Minibinder variants against a Bacillales thioesterase domain-containing protein

The target is a thioesterase domain-containing protein from Bacillales, and the sequence used may represent just one domain.

Target sequence: MSLIEKYEAIPYWKLIGIKVGSLEENSARIQLKIHDDLLNGNNILHGGVVTTFLDAVMGINLKLNIGEANYATISLTTQFLKAVKQGETIYATAERVHTGRSIASMEGRIFNQNGDLIGVGLGSFKISQPK

The site lies mainly on β-strands. It combines the target's aromatic Tyr91 and Phe111 with charged and polar residues, including Glu24, Arg29, Thr93, Glu95 and Arg109, and extends to a loop bearing Gln113 and Asn114.

Starting binder, 73 residues: SAADDPDSVMVYGRYTRDAKGNINILKIELFDRDPSVEVDEDEVRAKIKAAAARAPPSPPGRPMPVVVPVKKK

Modelled complex:
């Protein structure tokens, strides 16, 4: 099973509909088509989904750079910059701010199909060796 | 949308701003990396500059990612 297939098979990725856009040795970009199950009560993309999408893009990019080590999210912050509606597609990238032995910091950015920046996030992650 | 438009593709880029606000493009590639697709680099550069103008200001010299729609050749 390819690495792309492994990520897209994660149950929460499947539930939300997250797909890999590009996967390289040490970086990845992801995308999501917005269907009606992802909307809030005002018919825009739920803020929890925006935060999930940031966690996903930061997490895959961190994992590609830590080998067999495990990671867990410590904190996520999200800036919601533009509403997203059903039928739009969003695209996310991430960069490592710092990767230490036990703590990593990541930044994620989300764009819509028109190239507008719709969200920015910062995340901190604990890195641990497999037992 | 560009995702639904068969004539368009998404492009990933990186850019910097200088102290005067001019955009310097560092990198351009297809978001999904499809070698069969060709794009007009001048259109890509124009789209990146337009997207950067709509984004919140970035610190001078800091590389920034961007994703934009561009028509296929």
């Amino acid at each position: 099973m390819s690495l792309i297939e492994k990520y897209e098979a994660i149950p929460y990725w499947k539930l939300i509909g997250i797909k890999v856009g590009s996967l390289e040795e040490n970086s990845a970009r992801i995308q999501l088509k917005i269907h009606d199950d992802l909307l809030n009560g005002n018919n825009i993309l739920h803020g929890g989904v925006v935060t999930t999408f940031l966690d996903a893009v930061m997490g895959i990019n961190l994992k590609l750079n830590i080998g067999e080590a495990n990671y867990a999210t410590i904190s996520l912050t999200t800036q919601f910059l533009k509403a997203v509606k059903q039928g739009e597609t969003i695209y996310a990238t991430a960069e490592r701010v710092h990767t230490g032995r036990s703590i990593a910091s990541m930044e994620g950015r989300i764009f819509n199909q028109n190239g507008d920046l719709i969200g920015v996030g910062l995340g901190s992650f604990k890195i641990s060796q497999p037992k | 949308s560009a995702a639904d438009d068969p004539d368009s593709v998404m492009v990933y880029g990186r850019y910097t701003r200088d102290a005067k606000g001019n955009i310097n493009i560092l990198k351009i590639e297809l978001f999904d990396r499809d070698p069969s697709v060709e794009v007009d680099e001048d259109e890509v550069r124009a789209k990146i500059k337009a997207a950067a103008a709509r984004a919140p200001p970035s610190p001078p010299g800091r590389p920034m990612p961007v994703v934009v729609p561009v028509k296929k050749k």

All structures and binding effects described here are computed, and nothing has been measured. Each variant is made from the baseline, the best design so far, and compared with it. Residues belong to the binder unless assigned to the target.

1. Y12D comes out far behind the starting design in the prediction. Tyr12, on the first strand, rests against target Arg29 and Thr93. With aspartate there is no reliable model of the complex. Aspartate might seem a natural partner for arginine, but it probably offers too little packing surface and may be repelled by target Glu95.

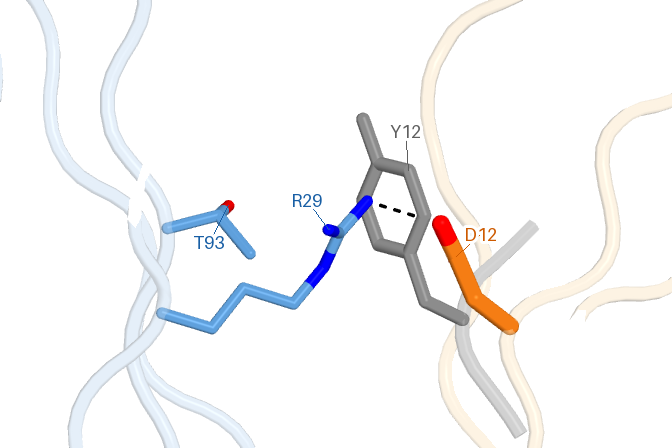
Y12D, with the old side chain in gray, the new one in orange, and target Arg29 and Thr93 in blue. The close-ups each come from a single predicted structure, whose polar contacts are dashed; the discussion ignores those that don't recur across predictions.

2. V66K + P69A is computed to be strongly unfavorable. On the third strand, Val66 grazes target Phe111 and Pro69 lies against target Gln113 and Asn114, whereas neither replacement holds a stable contact. Val67 also leaves target Tyr91, and new backbone hydrogen bonds to target Gly21 and Ser22 do not compensate. Looser packing along this strand is a plausible cause, though either mutation could be responsible.

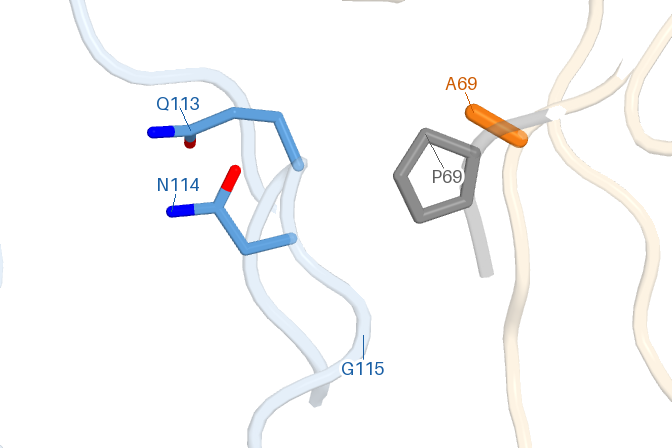
P69A beside target Gln113, Asn114 and Gly115.

3. E29A is predicted to improve binding. Glu29, on the second strand, forms a salt bridge with target Arg29 but also sits near the negative charge of target Glu24. Alanine only brushes both. Relief of that repulsion may be worth more than the lost bridge. Elsewhere, Ala3 meets target Gln113, Lys27 approaches the like-charged target Arg29, and Arg54 loses its salt bridge to target Asp116. This variant becomes the baseline.

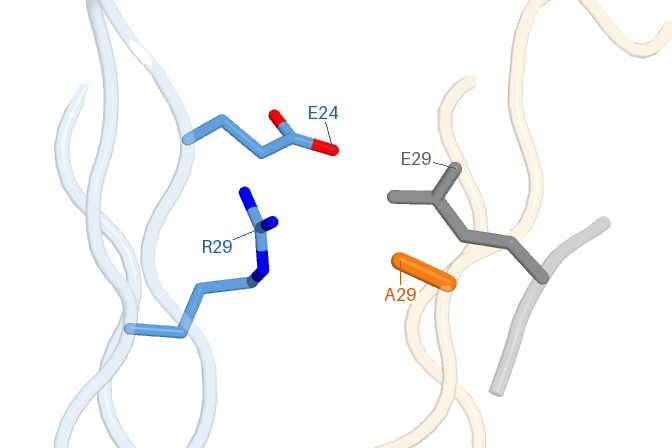
E29A with target Glu24 and Arg29.

4. A29P + D32A is far inferior by the score. Ala29 and the loop residue Asp32 make only glancing contacts, the latter with target Gly21, yet the variant cannot be placed on the target with confidence. Proline lacks an amide hydrogen and restricts the backbone, so it may distort the second strand, but its effect cannot be separated from that of D32A.

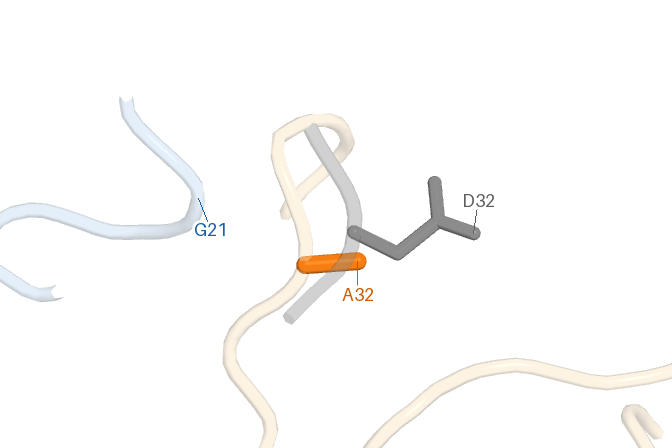
D32A next to target Gly21.

5. Y12A + P69I is predicted to impair binding severely. In the baseline, Tyr12 packs against target Arg29 and Thr93, and Pro69 against target Asn114. The variant yields no dependable bound structure. A methyl group at position 12 probably leaves too little to pack with, although the change on the third strand may also contribute.

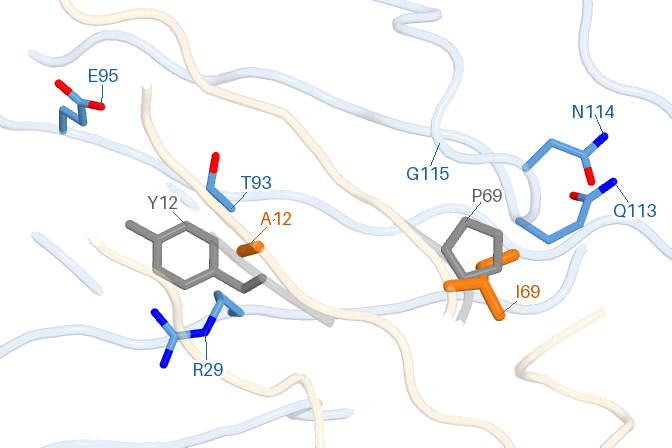
Y12A + P69I with target Arg29, Thr93, Glu95, Gln113, Asn114 and Gly115.

6. L30N + P69S falls far behind in the prediction. Leu30, on the second strand, skims target Gly21 and Ser22, while Asn30 makes a backbone hydrogen bond to that serine. Ser69 gives up the proline's packing on target Asn114 and scarcely reaches target Gln113, though Pro65 gains contact with target Phe111. Replacing Pro69 again accompanies a large loss, which suggests it matters without isolating it.

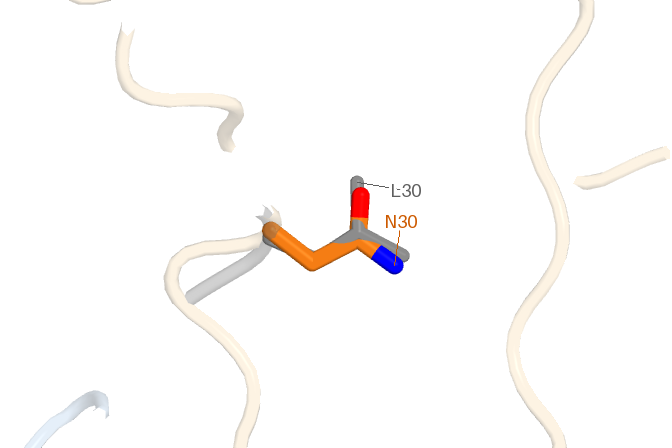
L30N, with no target residue near enough to be drawn.

7. Y12L leaves predicted binding about unchanged. Leucine covers target Arg29 and Thr93 as tyrosine does, so a sizeable aliphatic side chain appears sufficient in this background. Arg14 adds a hydrogen bond to target Thr93, Ala29 settles against target Arg29, and Arg62 pairs with target Glu107. These bring no net advantage, and the baseline keeps Tyr12.

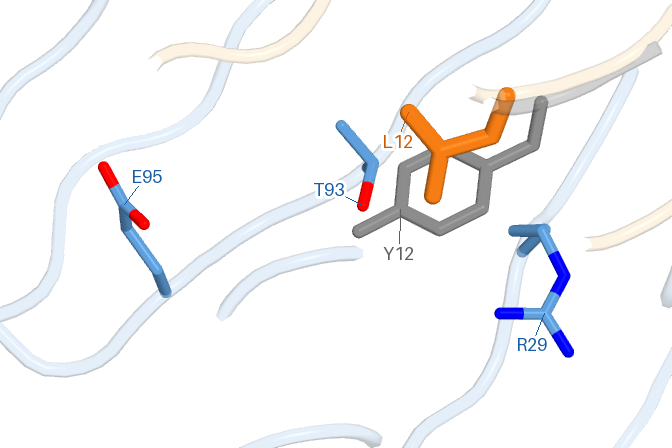
Y12L with target Arg29, Thr93 and Glu95.

8. A2I is computed to be roughly neutral. Ala2, in the N-terminal loop, has no persistent partner, and isoleucine only just reaches target Gly87 and Glu88. The added hydrophobic surface probably stays mostly exposed, and the mutation is not kept.

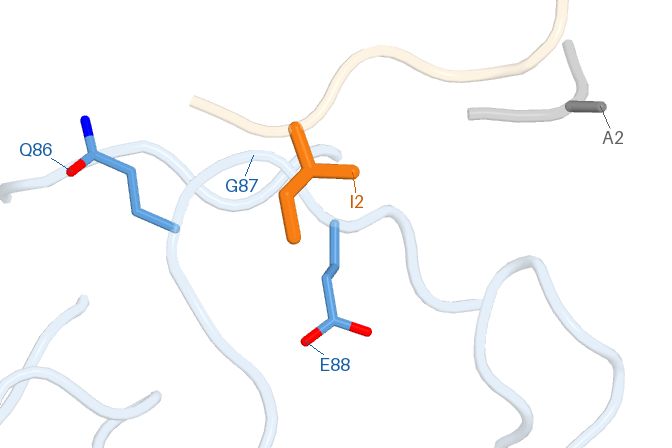
A2I near target Gln86, Gly87 and Glu88, with the old binder superimposed on the new pose.

9. M10I is inferior by the score. On the first strand, both methionine and isoleucine lie against target Tyr91 and Gln113. Ala3 loses target Gln113, while Pro65 gains target Phe111 and Val67 gains target Gly115. These contacts do not explain the decline. Flexible, unbranched methionine may simply fit better than β-branched isoleucine.

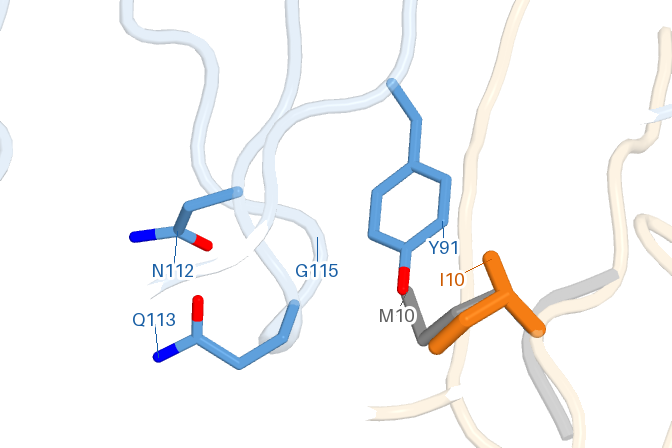
M10I with target Tyr91, Asn112, Gln113 and Gly115.

10. A2L + V67A is predicted to impair binding. Unlike alanine, Leu2 packs against target Gly87 and makes a backbone hydrogen bond to target Lys33. Arg33 gains a backbone bond with target Gly21, and Ala3 parts from target Gln113. On the third strand, Ala67 still meets target Phe111, but with less surface than valine offers. Thinner packing on that ring could outweigh the gains, though the two mutations are not separated.

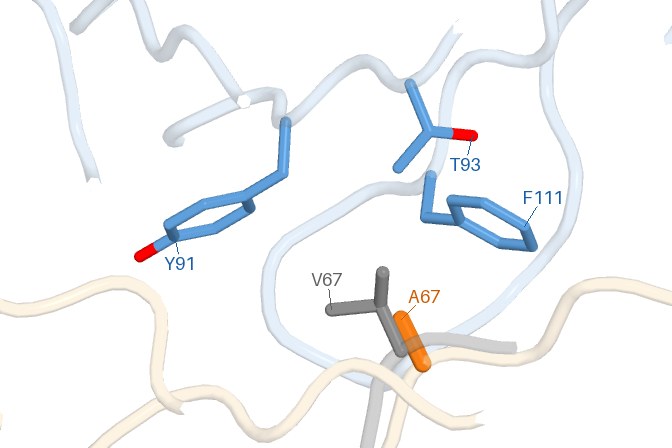
V67A with target Tyr91, Thr93 and Phe111.

11. L30K comes out about level with the baseline in the prediction. Lysine, like leucine, has only marginal contact with target Gly21 and Ser22. Tolerance of such different chemistry suggests that this side chain contributes little to the interface. Leu30 stays.

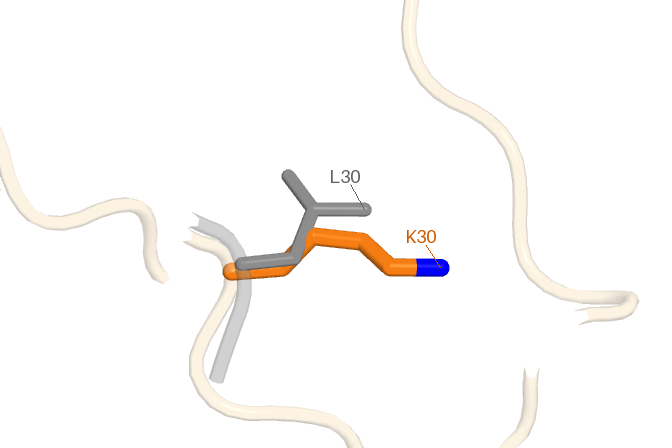
L30K, with no target residue within drawing range.

12. S1N + R14H is computed to be unfavorable. Asn1 rests on target Gln113, where serine has no lasting contact. On the first strand, the salt bridge from Arg14 to target Glu95 gives way to a hydrogen bond and packing from histidine. Arg33 also gains a hydrogen bond to the backbone of target Val20. Histidine may fit this spot less well, but the contacts do not establish which mutation is costly.

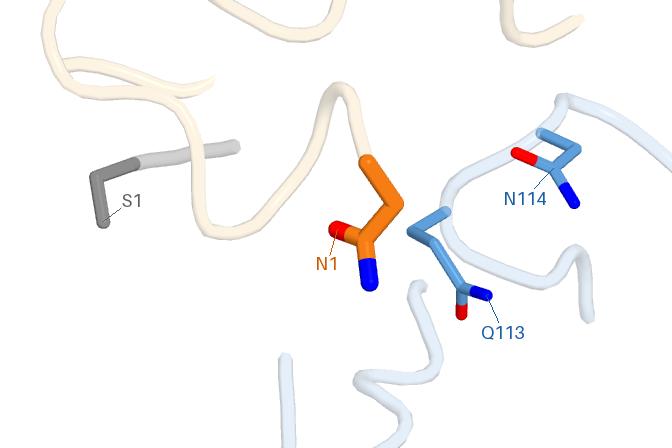
S1N near target Gln113 and Asn114, with the old binder superimposed on the new pose.

13. R14Q + D32G comes out ahead in the prediction. Gln14 replaces the salt bridge to target Glu95 with a hydrogen bond, so a positive charge appears dispensable here. Where Asp32 only grazes target Gly21, Gly32 forms a backbone-to-backbone hydrogen bond with it, perhaps because glycine lets the loop bend closer. Lys27 gains packing on target Glu24, and Ala3 loses target Gln113. Neither mutation can be credited alone, and both join E29A in the baseline.

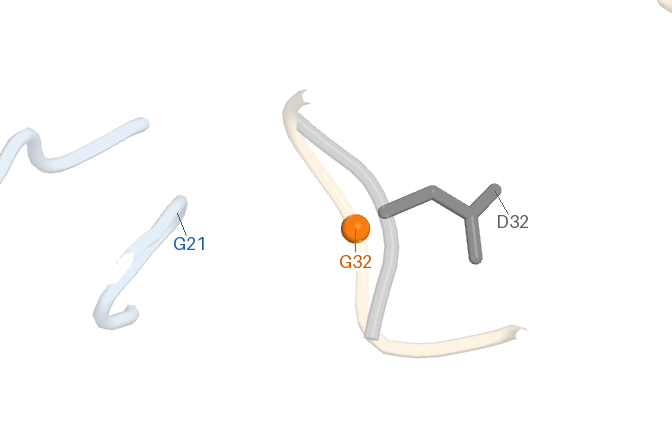
D32G next to target Gly21.

14. Y12L, made on the new baseline, is predicted to impair binding sharply. Tyr12 now donates a hydrogen bond to target Glu95 as well as packing against target Arg29 and Thr93, and leucine keeps only the arginine contact. Packing also disappears between Lys27 and target Glu24, Phe31 and target Gly21, and Val67 and target Tyr91. The same mutation is neutral in variant 7, where Arg14 is present and bonds to target Thr93. Without that arginine, the interface may depend more on tyrosine.

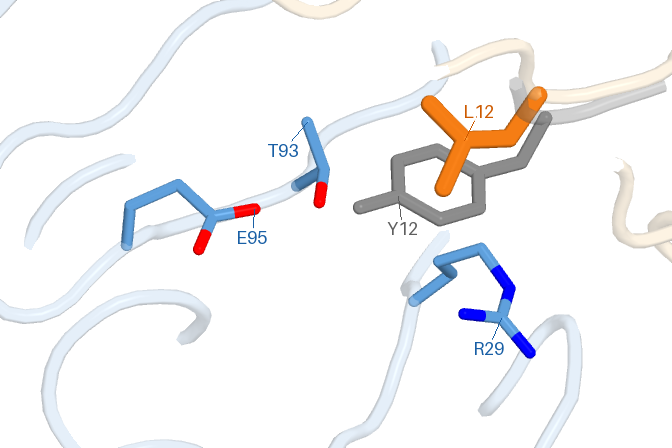
Y12L alongside target Arg29, Thr93 and Glu95.

15. Y12F + Q14H ends up behind the baseline in the prediction. Phenylalanine preserves the packing on target Arg29 and Thr93 but has no hydroxyl for target Glu95, to which His14 bonds as glutamine does. Lys27 loses its packing on target Glu24 and its hydrogen bond to target Ser27, and Pro65 leaves target Thr93. The missing hydroxyl is a plausible cause, but His14 also appears in unfavorable variant 12.

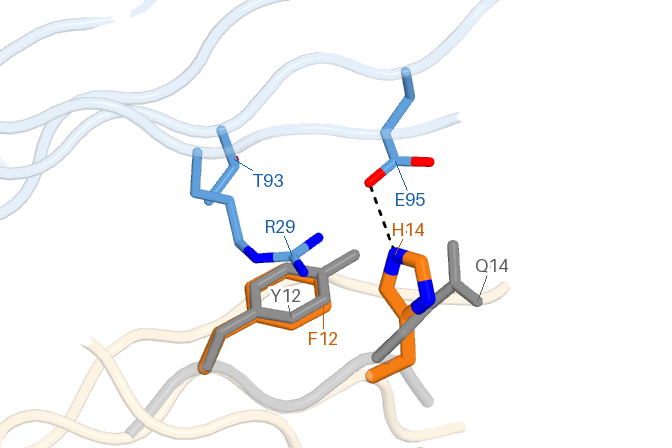
Y12F + Q14H with target Arg29, Thr93 and Glu95.

16. Y12H + A29L is computed to be highly unfavorable. His12 stays against target Arg29 and Thr93 without bonding to target Glu95. Leu29 packs against target Glu24 and Arg29, which alanine merely brushes, while Lys27 loses its salt bridge and packing with target Glu24 and its bond to target Ser27. Ala3 regains target Gln113. Leucine may crowd out the lysine, although the change at position 12 could account for much of the loss.

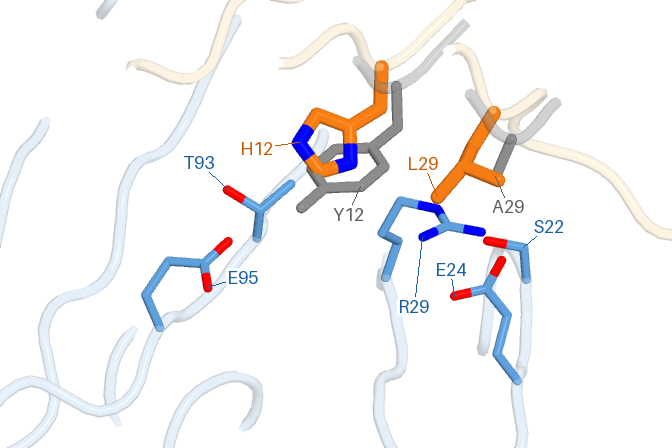
Y12H + A29L with target Ser22, Glu24, Arg29, Thr93 and Glu95.

The best design overall is variant 13, which carries R14Q + E29A + D32G. It comes out far ahead of the starting design in the prediction, and its interface is modelled with confidence.

Final sequence: SAADDPDSVMVYGQYTRDAKGNINILKIALFGRDPSVEVDEDEVRAKIKAAAARAPPSPPGRPMPVVVPVKKK

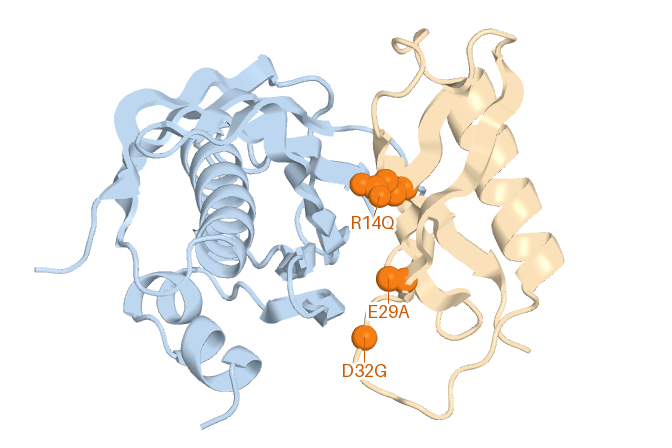
The final complex, with the target in pale blue, the binder in pale orange, and side chains that differ from the start as orange spheres.

Against this target, the predictions favor a nonpolar binding face edged with polar contacts. Met10, Phe31 and Val67 gather on target Tyr91, with Val67 also covering target Phe111. Pro65 meets target Thr93 and Arg109, and Pro69 meets target Asn114. Methionine is preferred to isoleucine at position 10, while the support for Val67 and Pro69 comes only from paired mutations. Position 12 is best served by tyrosine in the final background, where its ring packs against target Arg29 and Thr93 and its hydroxyl reaches target Glu95.

Around that face, the predictions favor a small, uncharged residue at position 29, and a hydrogen-bonding glutamine at 14 together with glycine at 32. The model also pairs Asp4 with target Lys33, Lys27 with target Glu24, and Arg33 with target Glu8, though no variant mutates these positions. The predictions argue against acidic residues at 12 or 29 and, less directly, against proline or leucine at 29, histidine at 14, a smaller residue at 67 and the replacement of Pro69. The changes tried at positions 2 and 30 bring no predicted gain, and added peripheral contacts do not by themselves mean stronger predicted binding.